# Nanobody substitutions against a TrmB domain protein

The target is the transcription regulator TrmB N-terminal domain-containing protein from Candidatus Lokiarchaeota archaeon.

Target sequence: MQQDLRSFSYKGRGSFEPNVDIKEFLFQIIEKSGPITRGEIKELTNIPRTTIYDTIVKLILMKKIKKFTVSNKKRGRPKVYYKIIK

Starting nanobody, numbered sequentially along its chain: QVQLQESGGGLVQAGGSLRLSCAASEHTDDFNQLGWFRQAPGKEREFVAAIRRIDGNTYYADSVKGRFTISRDNAKRTQYLQMSSLKPEDTAVYYCAARVAYLFSSDPDDYDYWGQGTQVTVSS

The predicted pose of the binder on its target:
């Protein structure tokens, strides 16, 4: 039941481990668990949504990940997923 | 677009067994979960079982736990539902489904791709 990717947890306000590269951490999550949504990353890591968004933007600009949508006619707005660029 | 096709349905006596298969038309690395749902006449589609791609974890509805086993053959792009100790209440159309998202869900509205369905009828 425990997921391998739950070894990292954001501890809210207080110190963030100085040598942890959040871009590399989120890249590894997307690599192992992608396709994945921002909401799922929030649930897995408890990192603030704004930090997740900013980090994803950087990873996209670095061409390490890409986004795509899946349209389901039963659902309203399409969901946005992220996966690595191989 | 990926297509899912079920096979293996049919008529079976109570206490019997059937194995359902679901084949995907293309490679499915983008599906984090593969699952089975069923729908009996006059009822809503209900969750039966799912398997998660990355770790192979399986999930079962309480009504089938211990009797049904979901499995996957990655090389053949096929998943299976082994049904044993079948009961008349298992009679339904069984649907193969795929979910892109990572987190588990038993809600049919959270599944993105669906097969056409295969009839399973369990006689007394």
């Amino acid at each position: 039941m425990q997921q391998d990717l739950r070894s990292f947890s954001y501890k809210g306000r207080g110190s963030f481990e100085p040598n942890v590269d959040i871009k590399e951490f989120l890249f590894q999550i997307i690599e192992k668990s992608g396709p994945i949504t921002r909401g799922e990353i929030k649930e897995l890591t408890n990192i603030p949504r704004t930090t997740i968004y900013d980090t994803i933007v950087k990873l996209i600009l670095m061409k390490k990940i890409k986004k795509f949508t899946v349209s389901n006619k039963k659902r309203g707005r399409p969901k946005v997923y992220y996966k690595i660029i191989k | 677009q990926v297509q899912l096709q079920e096979s293996g349905g049919g008529l079976v006596q109570a206490g019997g067994s059937l194995r359902l298969s679901c084949a995907a038309s293309e490679h499915t690395d983008d599906f984090n979960q593969l699952g089975w749902f069923r729908q009996a006449p006059g009822k809503e589609r209900e969750f039966v079982a799912a398997i998660r791609r990355i770790d192979g974890n399986t999930y079962y509805a309480d009504s089938v736990k211990g009797r049904f086993t979901i499995s996957r053959d990655n090389a053949k792009r096929t998943q299976y539902l082994q049904m044993s100790s079948l009961k008349p209440e298992d009679t339904a159309v069984y649907y193969c489904a795929a979910r892109v998202a990572y987190l588990f869900s038993s809600d049919p509205d959270d599944y993105d791709y669906w097969g056409q369905g295969t009839q399973v009828t369990v006689s007394s």

Every structure here is modelled, and each verdict on binding is a prediction drawn from the model, not a measurement.

## Trial 1: Asn32Phe

What happens when a polar amide in the binder's CDR1 becomes an aromatic ring?

Prediction: Asn32Phe is predicted to bind better and becomes the parent, the design that later trials build on. Asn32 hydrogen-bonds to the backbone of target Ser33 and Pro35, whereas Phe32 rests against Pro35, plausibly a good partner for a flat, nonpolar ring. The pose also shifts: binder Tyr102 gains a backbone hydrogen bond with target Pro35, and binder Leu103 reaches target Ser33 and Ile36. Binder Asp30, Arg53 and Tyr102 let go of target Pro35, Gly34 and Ile36, respectively.

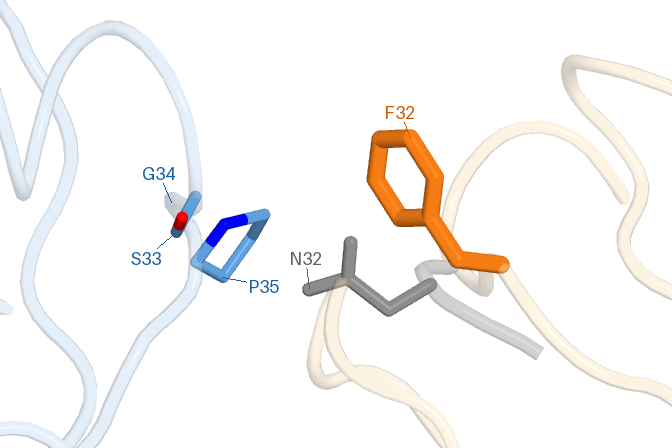
Asn32Phe beside target Ser33, Gly34 and Pro35, with the old side chain gray, the new one orange and target residues blue. Each close-up shows one of several predicted models, with close polar atoms joined by dashes; the text counts only contacts that most of the models share.

## Trial 2: Asp55Asn and Leu103Ser

How does the binder fare with a charge removed from CDR2 and a leucine shrunk in CDR3?

Prediction: Computed binding drops sharply, and no reliable pose emerges. Asp55 has no steady partner, but Leu103 lies against target Ser33, Ile36, Glu40 and Leu44. Losing that nonpolar bulk is the likelier cause, though the pair cannot be separated.

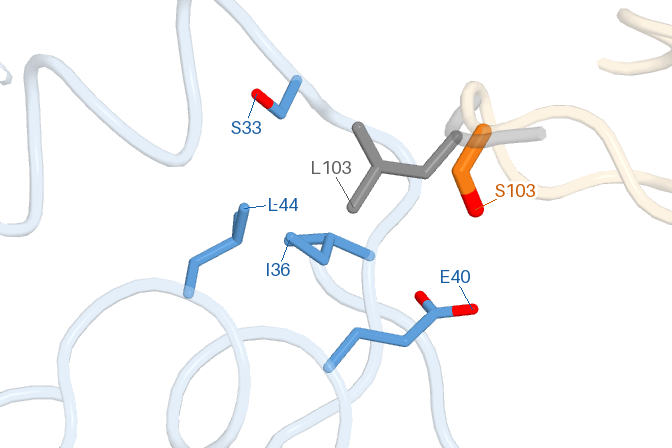
Leu103Ser with target Ser33, Ile36, Glu40 and Leu44.

## Trial 3: Tyr102Ser and Asp110Glu

What if CDR3 gives up a ring and lengthens an acid?

Prediction: The pair brings a large predicted loss, with no dependable pose. Tyr102 covers target Ser33 and Gly34, while Asp110 only grazes target Lys79. Serine may be too short to replace the ring, although glutamate could contribute.

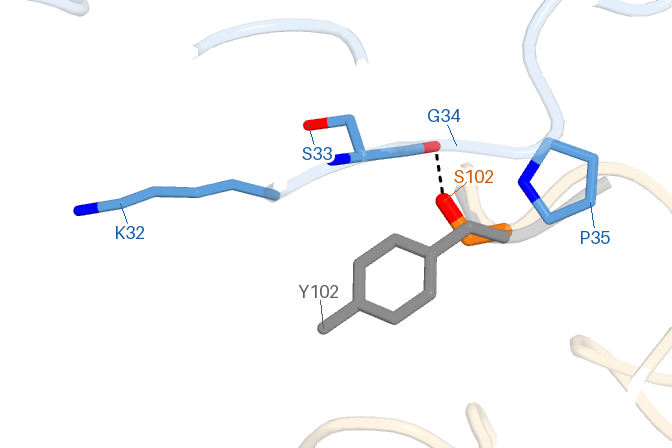
Tyr102Ser with target Lys32 through Pro35.

## Trial 4: Phe32Tyr and Asp112Tyr

Do new tyrosines in CDR1 and CDR3 help or hurt?

Prediction: This variant is predicted to bind far worse and cannot be placed with confidence. In the parent, Phe32 meets target Pro35, and Asp112 sits against target Val70 and Tyr81, hydrogen-bonding to the latter. A bulky ring may not fit the aspartate's place, but neither substitution is isolated here.

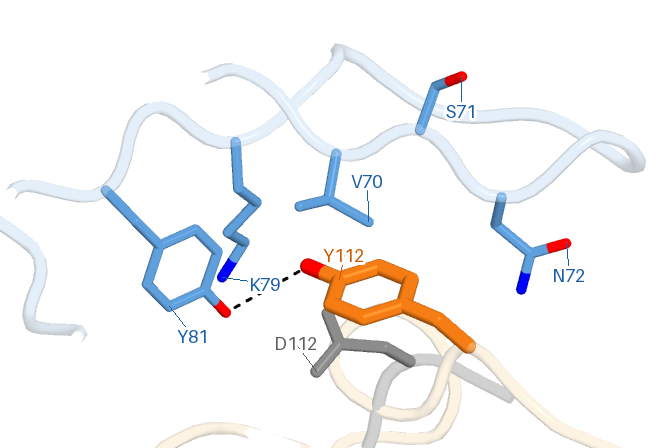
Asp112Tyr near target Val70, Lys79 and Tyr81.

## Trial 5: Tyr102Ile

How does a branched aliphatic side chain compare with tyrosine in CDR3?

Prediction: Tyr102Ile comes out far behind in the prediction, its pose uncertain. Tyr102 lies along target Ser33 and Gly34 and bonds backbone to backbone with Pro35. Isoleucine, shorter and branched near the main chain, may disturb that arrangement.

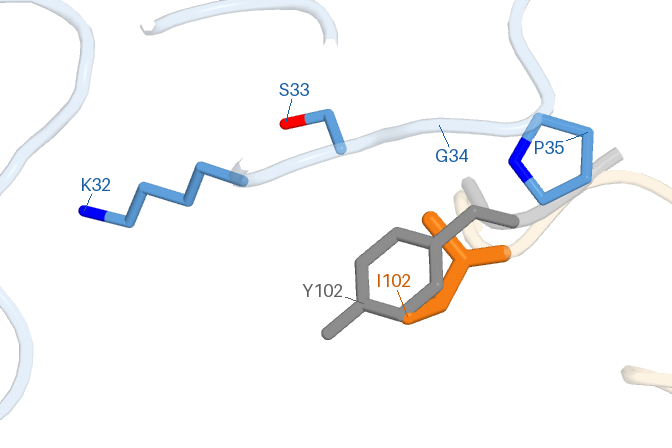
Tyr102Ile with target Lys32 through Pro35.

## Trial 6: Phe32Leu and Tyr113His

What follows when aromatic residues in CDR1 and CDR3 both get smaller?

Prediction: Computed binding falls steeply, leaving no trustworthy pose. Phe32 touches target Pro35 and Tyr113 touches target Val70, so either replacement might cover its nonpolar partner less well.

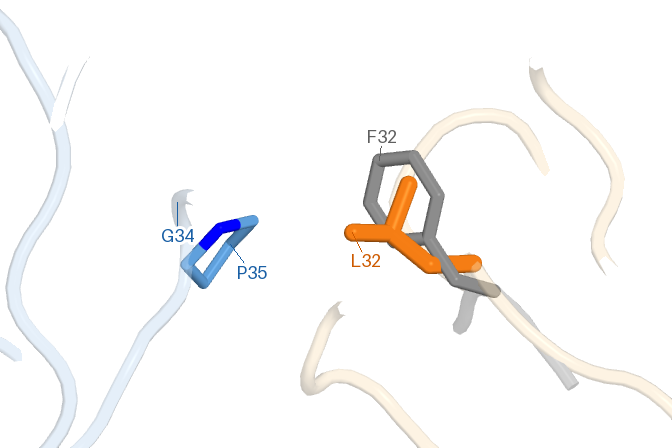
Phe32Leu beside target Gly34 and Pro35.

## Trial 7: Val100Thr

Does swapping a methyl for a hydroxyl matter in CDR3?

Prediction: Val100Thr is a large predicted loss, with no settled pose. Val100 nestles among target Pro35, Phe68, Val70 and Tyr81. Threonine has nearly the same shape, which suggests that the cost lies in burying a polar group in a hydrophobic patch.

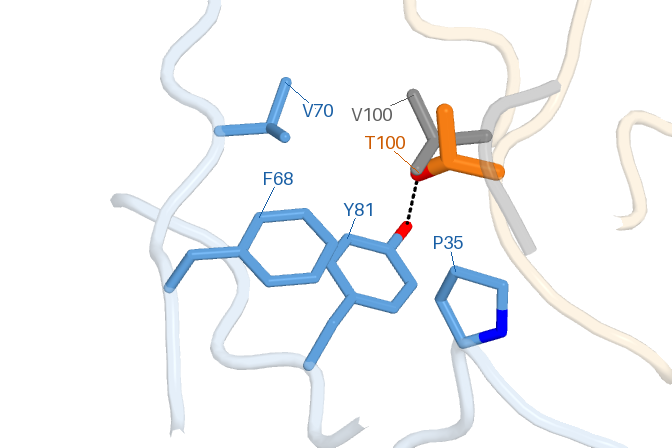
Val100Thr with target Pro35, Phe68, Val70 and Tyr81.

## Trial 8: Asp112Tyr and Tyr113Phe

What if the end of CDR3 trades an acid for a ring, and its neighbour sheds a hydroxyl?

Prediction: The design is predicted to bind much worse, and its placement is unclear. Both original residues contact target Val70, and Asp112 hydrogen-bonds to target Tyr81. Asp112Tyr again accompanies a loss, which casts suspicion on it without isolating it.

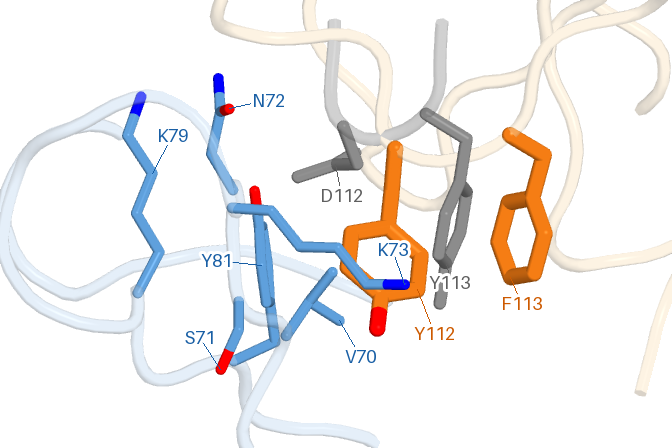
Asp112Tyr and Tyr113Phe near target Val70, Lys79 and Tyr81.

## Trial 9: Ala101Gly and Tyr111Met

How does CDR3 respond to losing a methyl and exchanging a ring for a flexible chain?

Prediction: Computed binding goes up, and both substitutions join the parent. Ala101 presses on target Tyr81, whereas Gly101 only brushes Tyr81 and Pro35. Binder position 111 trades a faint contact with target Lys79 for one with Asn72.

Elsewhere, binder Asp112 gains a salt bridge to target Lys79, binder Asp109 loses its backbone hydrogen bond to that lysine, and binder Arg45 no longer sits near the like charge of target Lys74. Better charge pairing may explain the gain, but neither substitution alone can be credited.

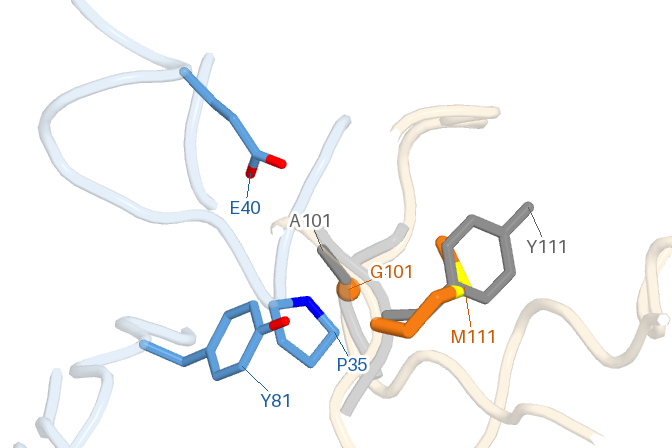
Ala101Gly and Tyr111Met with target Pro35, Glu40 and Tyr81.

## Trial 10: Ser105Gly and Asp110Tyr

What do another glycine and a new ring do for CDR3?

Prediction: They fall well behind the parent in the prediction, without a credible pose. Ser105 has no lasting contact, while the backbone of Asp110 hydrogen-bonds to target Lys79. Extra flexibility, or an acid lost near that lysine, could be responsible.

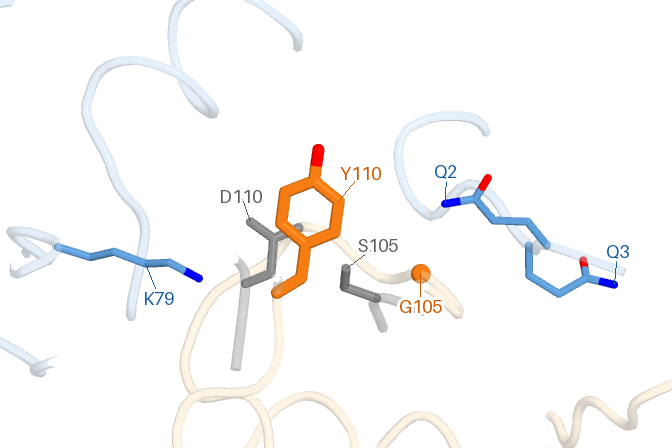
Asp110Tyr and Ser105Gly with target Gln2, Gln3 and Lys79.

## Trial 11: Gly101Asp

How does an acid fare in place of this CDR3 glycine?

Prediction: Gly101Asp sends computed binding far down, and the pose is unresolved. Gly101 skims target Pro35 and Tyr81. Aspartate may crowd them or be repelled by target Glu40 nearby.

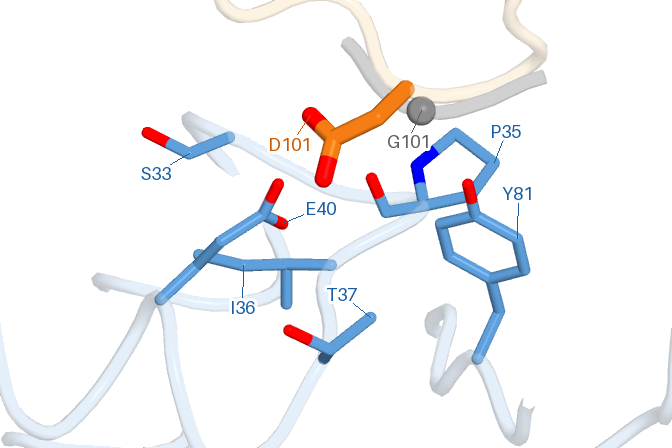
Gly101Asp laid onto the parent's pose, near target Pro35, Glu40 and Tyr81.

## Trial 12: Asp112Asn and Tyr113Trp

What comes of neutralizing a CDR3 acid and enlarging the adjacent ring?

Prediction: A large predicted loss follows, with no reliable pose. Asparagine cannot keep the salt bridge from Asp112 to target Lys79, and tryptophan may be too big where Tyr113 meets target Val70. Either could account for the result.

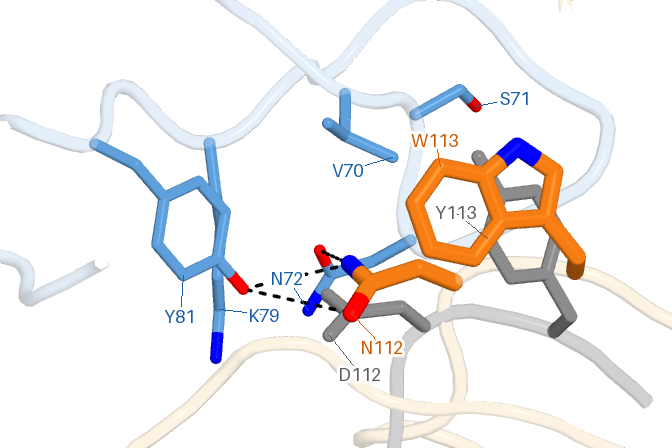
Asp112Asn and Tyr113Trp near target Val70, Lys79 and Tyr81.

## Trial 13: Leu103Met

Is an unbranched hydrophobic chain preferable at this CDR3 position?

Prediction: Leu103Met is predicted to bind worse. Methionine keeps leucine's contacts with target Ile36, Glu40 and Leu44, while binder Val100 loses touch with target Pro35. Leucine's shape may fit better, but the contacts explain little.

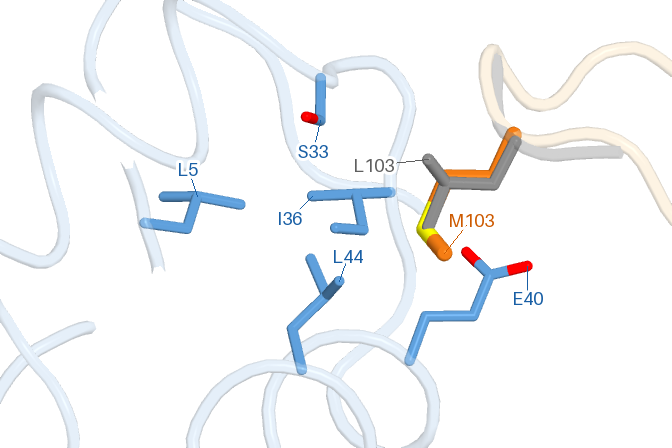
Leu103Met near target Ile36, Glu40 and Leu44.

## Trial 14: Tyr102Arg and Ser105His

What happens when CDR3 takes on an arginine and a histidine?

Prediction: The pair comes out ahead in the prediction and is carried into the parent. Arg102 preserves tyrosine's contacts with target Ser33, Gly34 and Pro35 and adds a hydrogen bond to the backbone of target Lys32. His105 hydrogen-bonds to target Glu40, where serine had no steady partner. Longer reach to these acceptors may explain the gain, though the shares are unknown. It comes despite binder Val100 parting from target Pro35.

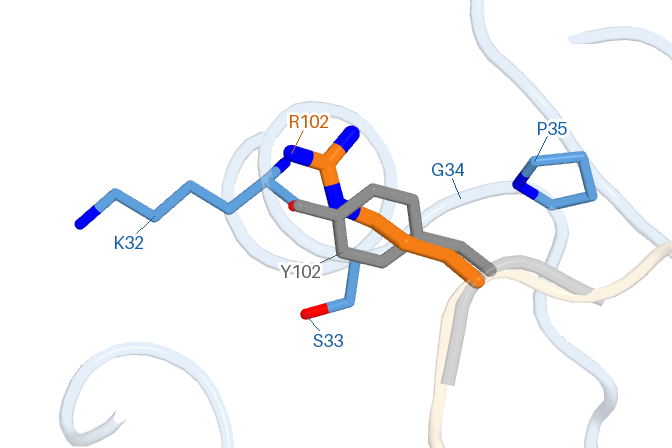
Tyr102Arg with target Lys32 through Pro35.

## Trial 15: Phe32Asn and Leu103Arg

What if CDR1 regains its asparagine while CDR3 adds another positive charge?

Prediction: Computed binding goes down heavily. Asn32 scarcely reaches target Pro35, on which Phe32 rests. Arg103 touches target Glu40 and Leu44 and forms a salt bridge with Glu43, but gives up leucine's contact with Ile36. Binder Val100 regains target Pro35, and binder Arg102 bonds to the backbone of target Gly34. The nonpolar packing lost at one or both substituted sites seems to outweigh these additions.

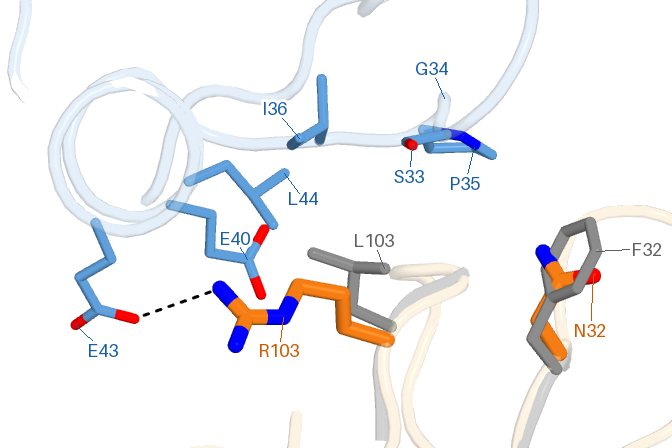
Leu103Arg and Phe32Asn with target Pro35, Ile36, Glu40, Glu43 and Leu44.

## Trial 16: Gly101Tyr and Tyr113Glu

How does CDR3 fare when it gains a ring at one site and swaps one for an acid at another?

Prediction: It is predicted to bind far worse, with no convincing pose. Tyrosine may lack room where Gly101 passes target Pro35 and Tyr81, and glutamate is probably a poor substitute for Tyr113 against the nonpolar target Val70.

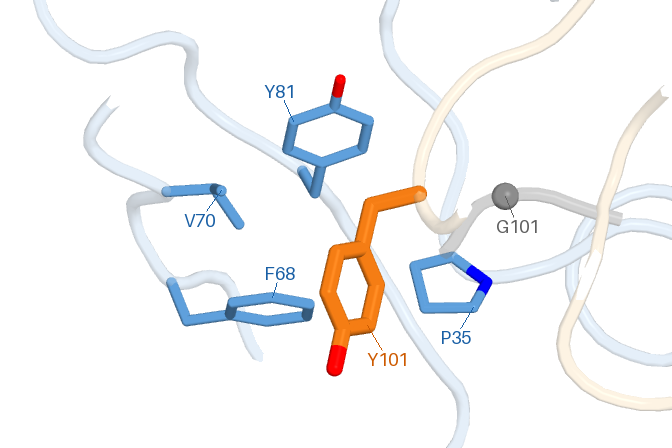
Gly101Tyr with target Pro35, Phe68, Val70 and Tyr81.

## Trial 17: Arg99Tyr

Does a neutral ring serve better than a positive charge early in CDR3?

Prediction: Arg99Tyr gives a predicted loss. Arg99 forms a salt bridge with target Glu40 and a hydrogen bond with Tyr81, though it lies near the positive target Lys79. Tyr99 hydrogen-bonds to Glu40 and leans on Tyr81. The salt bridge appears to be worth more than relief from the repulsion.

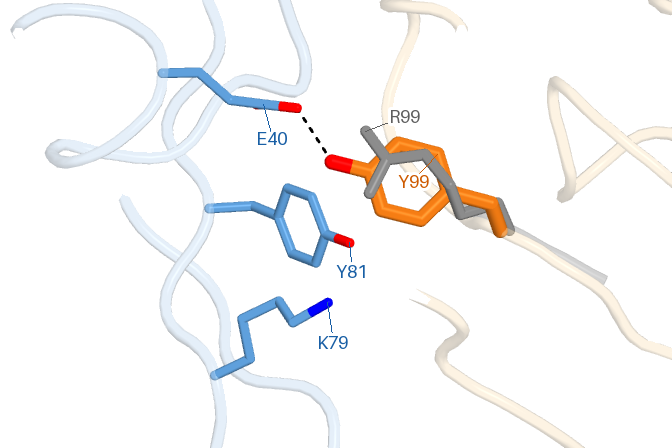
Arg99Tyr with target Glu40, Lys79 and Tyr81.

## Trial 18: Phe32Tyr

What does a hydroxyl on the CDR1 ring do by itself?

Prediction: Phe32Tyr leaves computed binding about level, and the parent keeps phenylalanine. Either ring rests on target Pro35. This points toward Asp112Tyr as the trouble in trial 4, although the parent was different there.

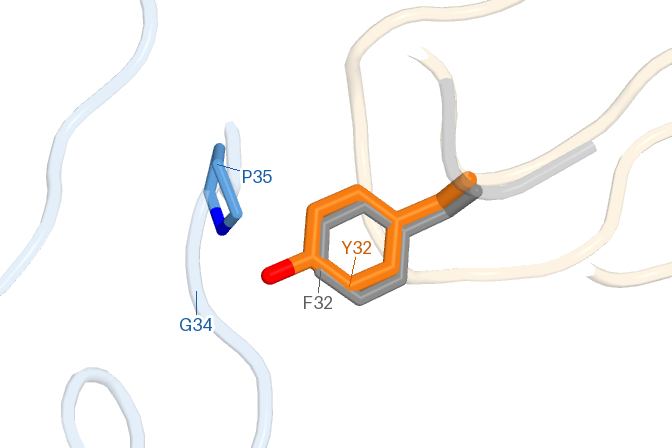
Phe32Tyr beside target Gly34 and Pro35.

## Trial 19: Leu103His

How does a polar ring compare with leucine in CDR3?

Prediction: Leu103His lands far behind in the prediction. Both side chains touch target Ile36 and Glu40, so the contacts do not explain the drop. Histidine may be too polar beside the isoleucine.

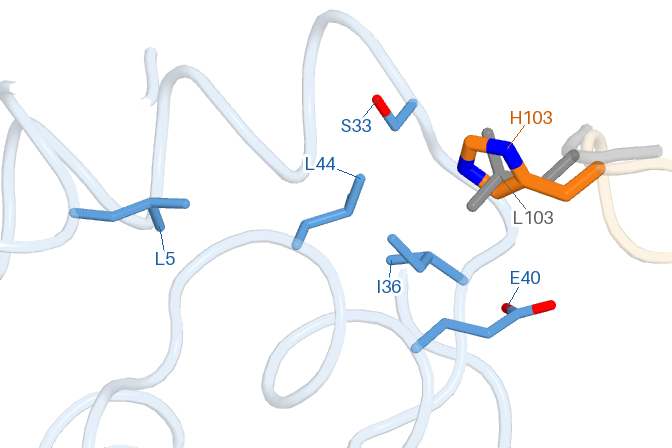
Leu103His near target Ile36, Glu40 and Leu44.

## The resulting design

The best design is that of trial 14, carrying Asn32Phe, Ala101Gly, Tyr102Arg, Ser105His and Tyr111Met. It is predicted to bind far better than the start, and its interface is modelled with moderate confidence.

Final sequence: QVQLQESGGGLVQAGGSLRLSCAASEHTDDFFQLGWFRQAPGKEREFVAAIRRIDGNTYYADSVKGRFTISRDNAKRTQYLQMSSLKPEDTAVYYCAARVGRLFHSDPDDMDYWGQGTQVTVSS

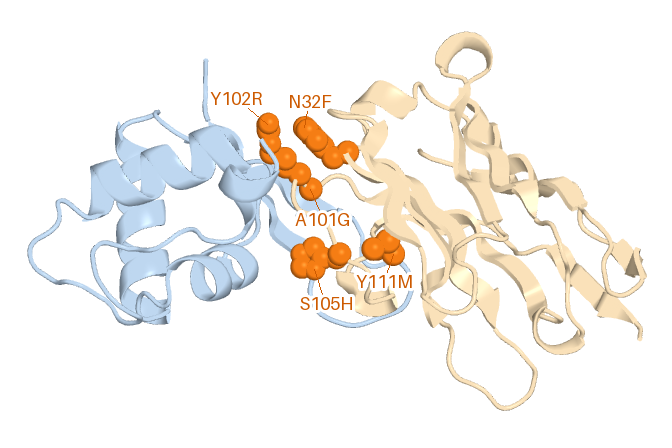
The final complex, with the target pale blue, the binder pale orange and side chains that differ from the start as orange spheres.

## What does this target want from a binder?

The predictions favor an interface carried by CDR3, helped by phenylalanine or tyrosine at CDR1 position 32 against target Pro35. They favor branched, nonpolar side chains at binder Val100, by target Phe68, and binder Leu103, by target Ile36. Around these, binder Arg99 pairs with target Glu40.

Paired substitutions give less direct support for the rest. On the binder, they suggest a tiny residue at 101, arginine at 102 along target Lys32 to Pro35, and histidine at 105 toward target Glu40. They also argue for keeping binder Asp110 and Asp112 near target Lys79, and binder Tyr113 on target Val70.

The predictions disfavor polar replacements at binder positions 100 and 103, even methionine at 103, an acid or probably a large ring at 101, shorter side chains at 102, and loss of the charge at 99 or, less certainly, 112.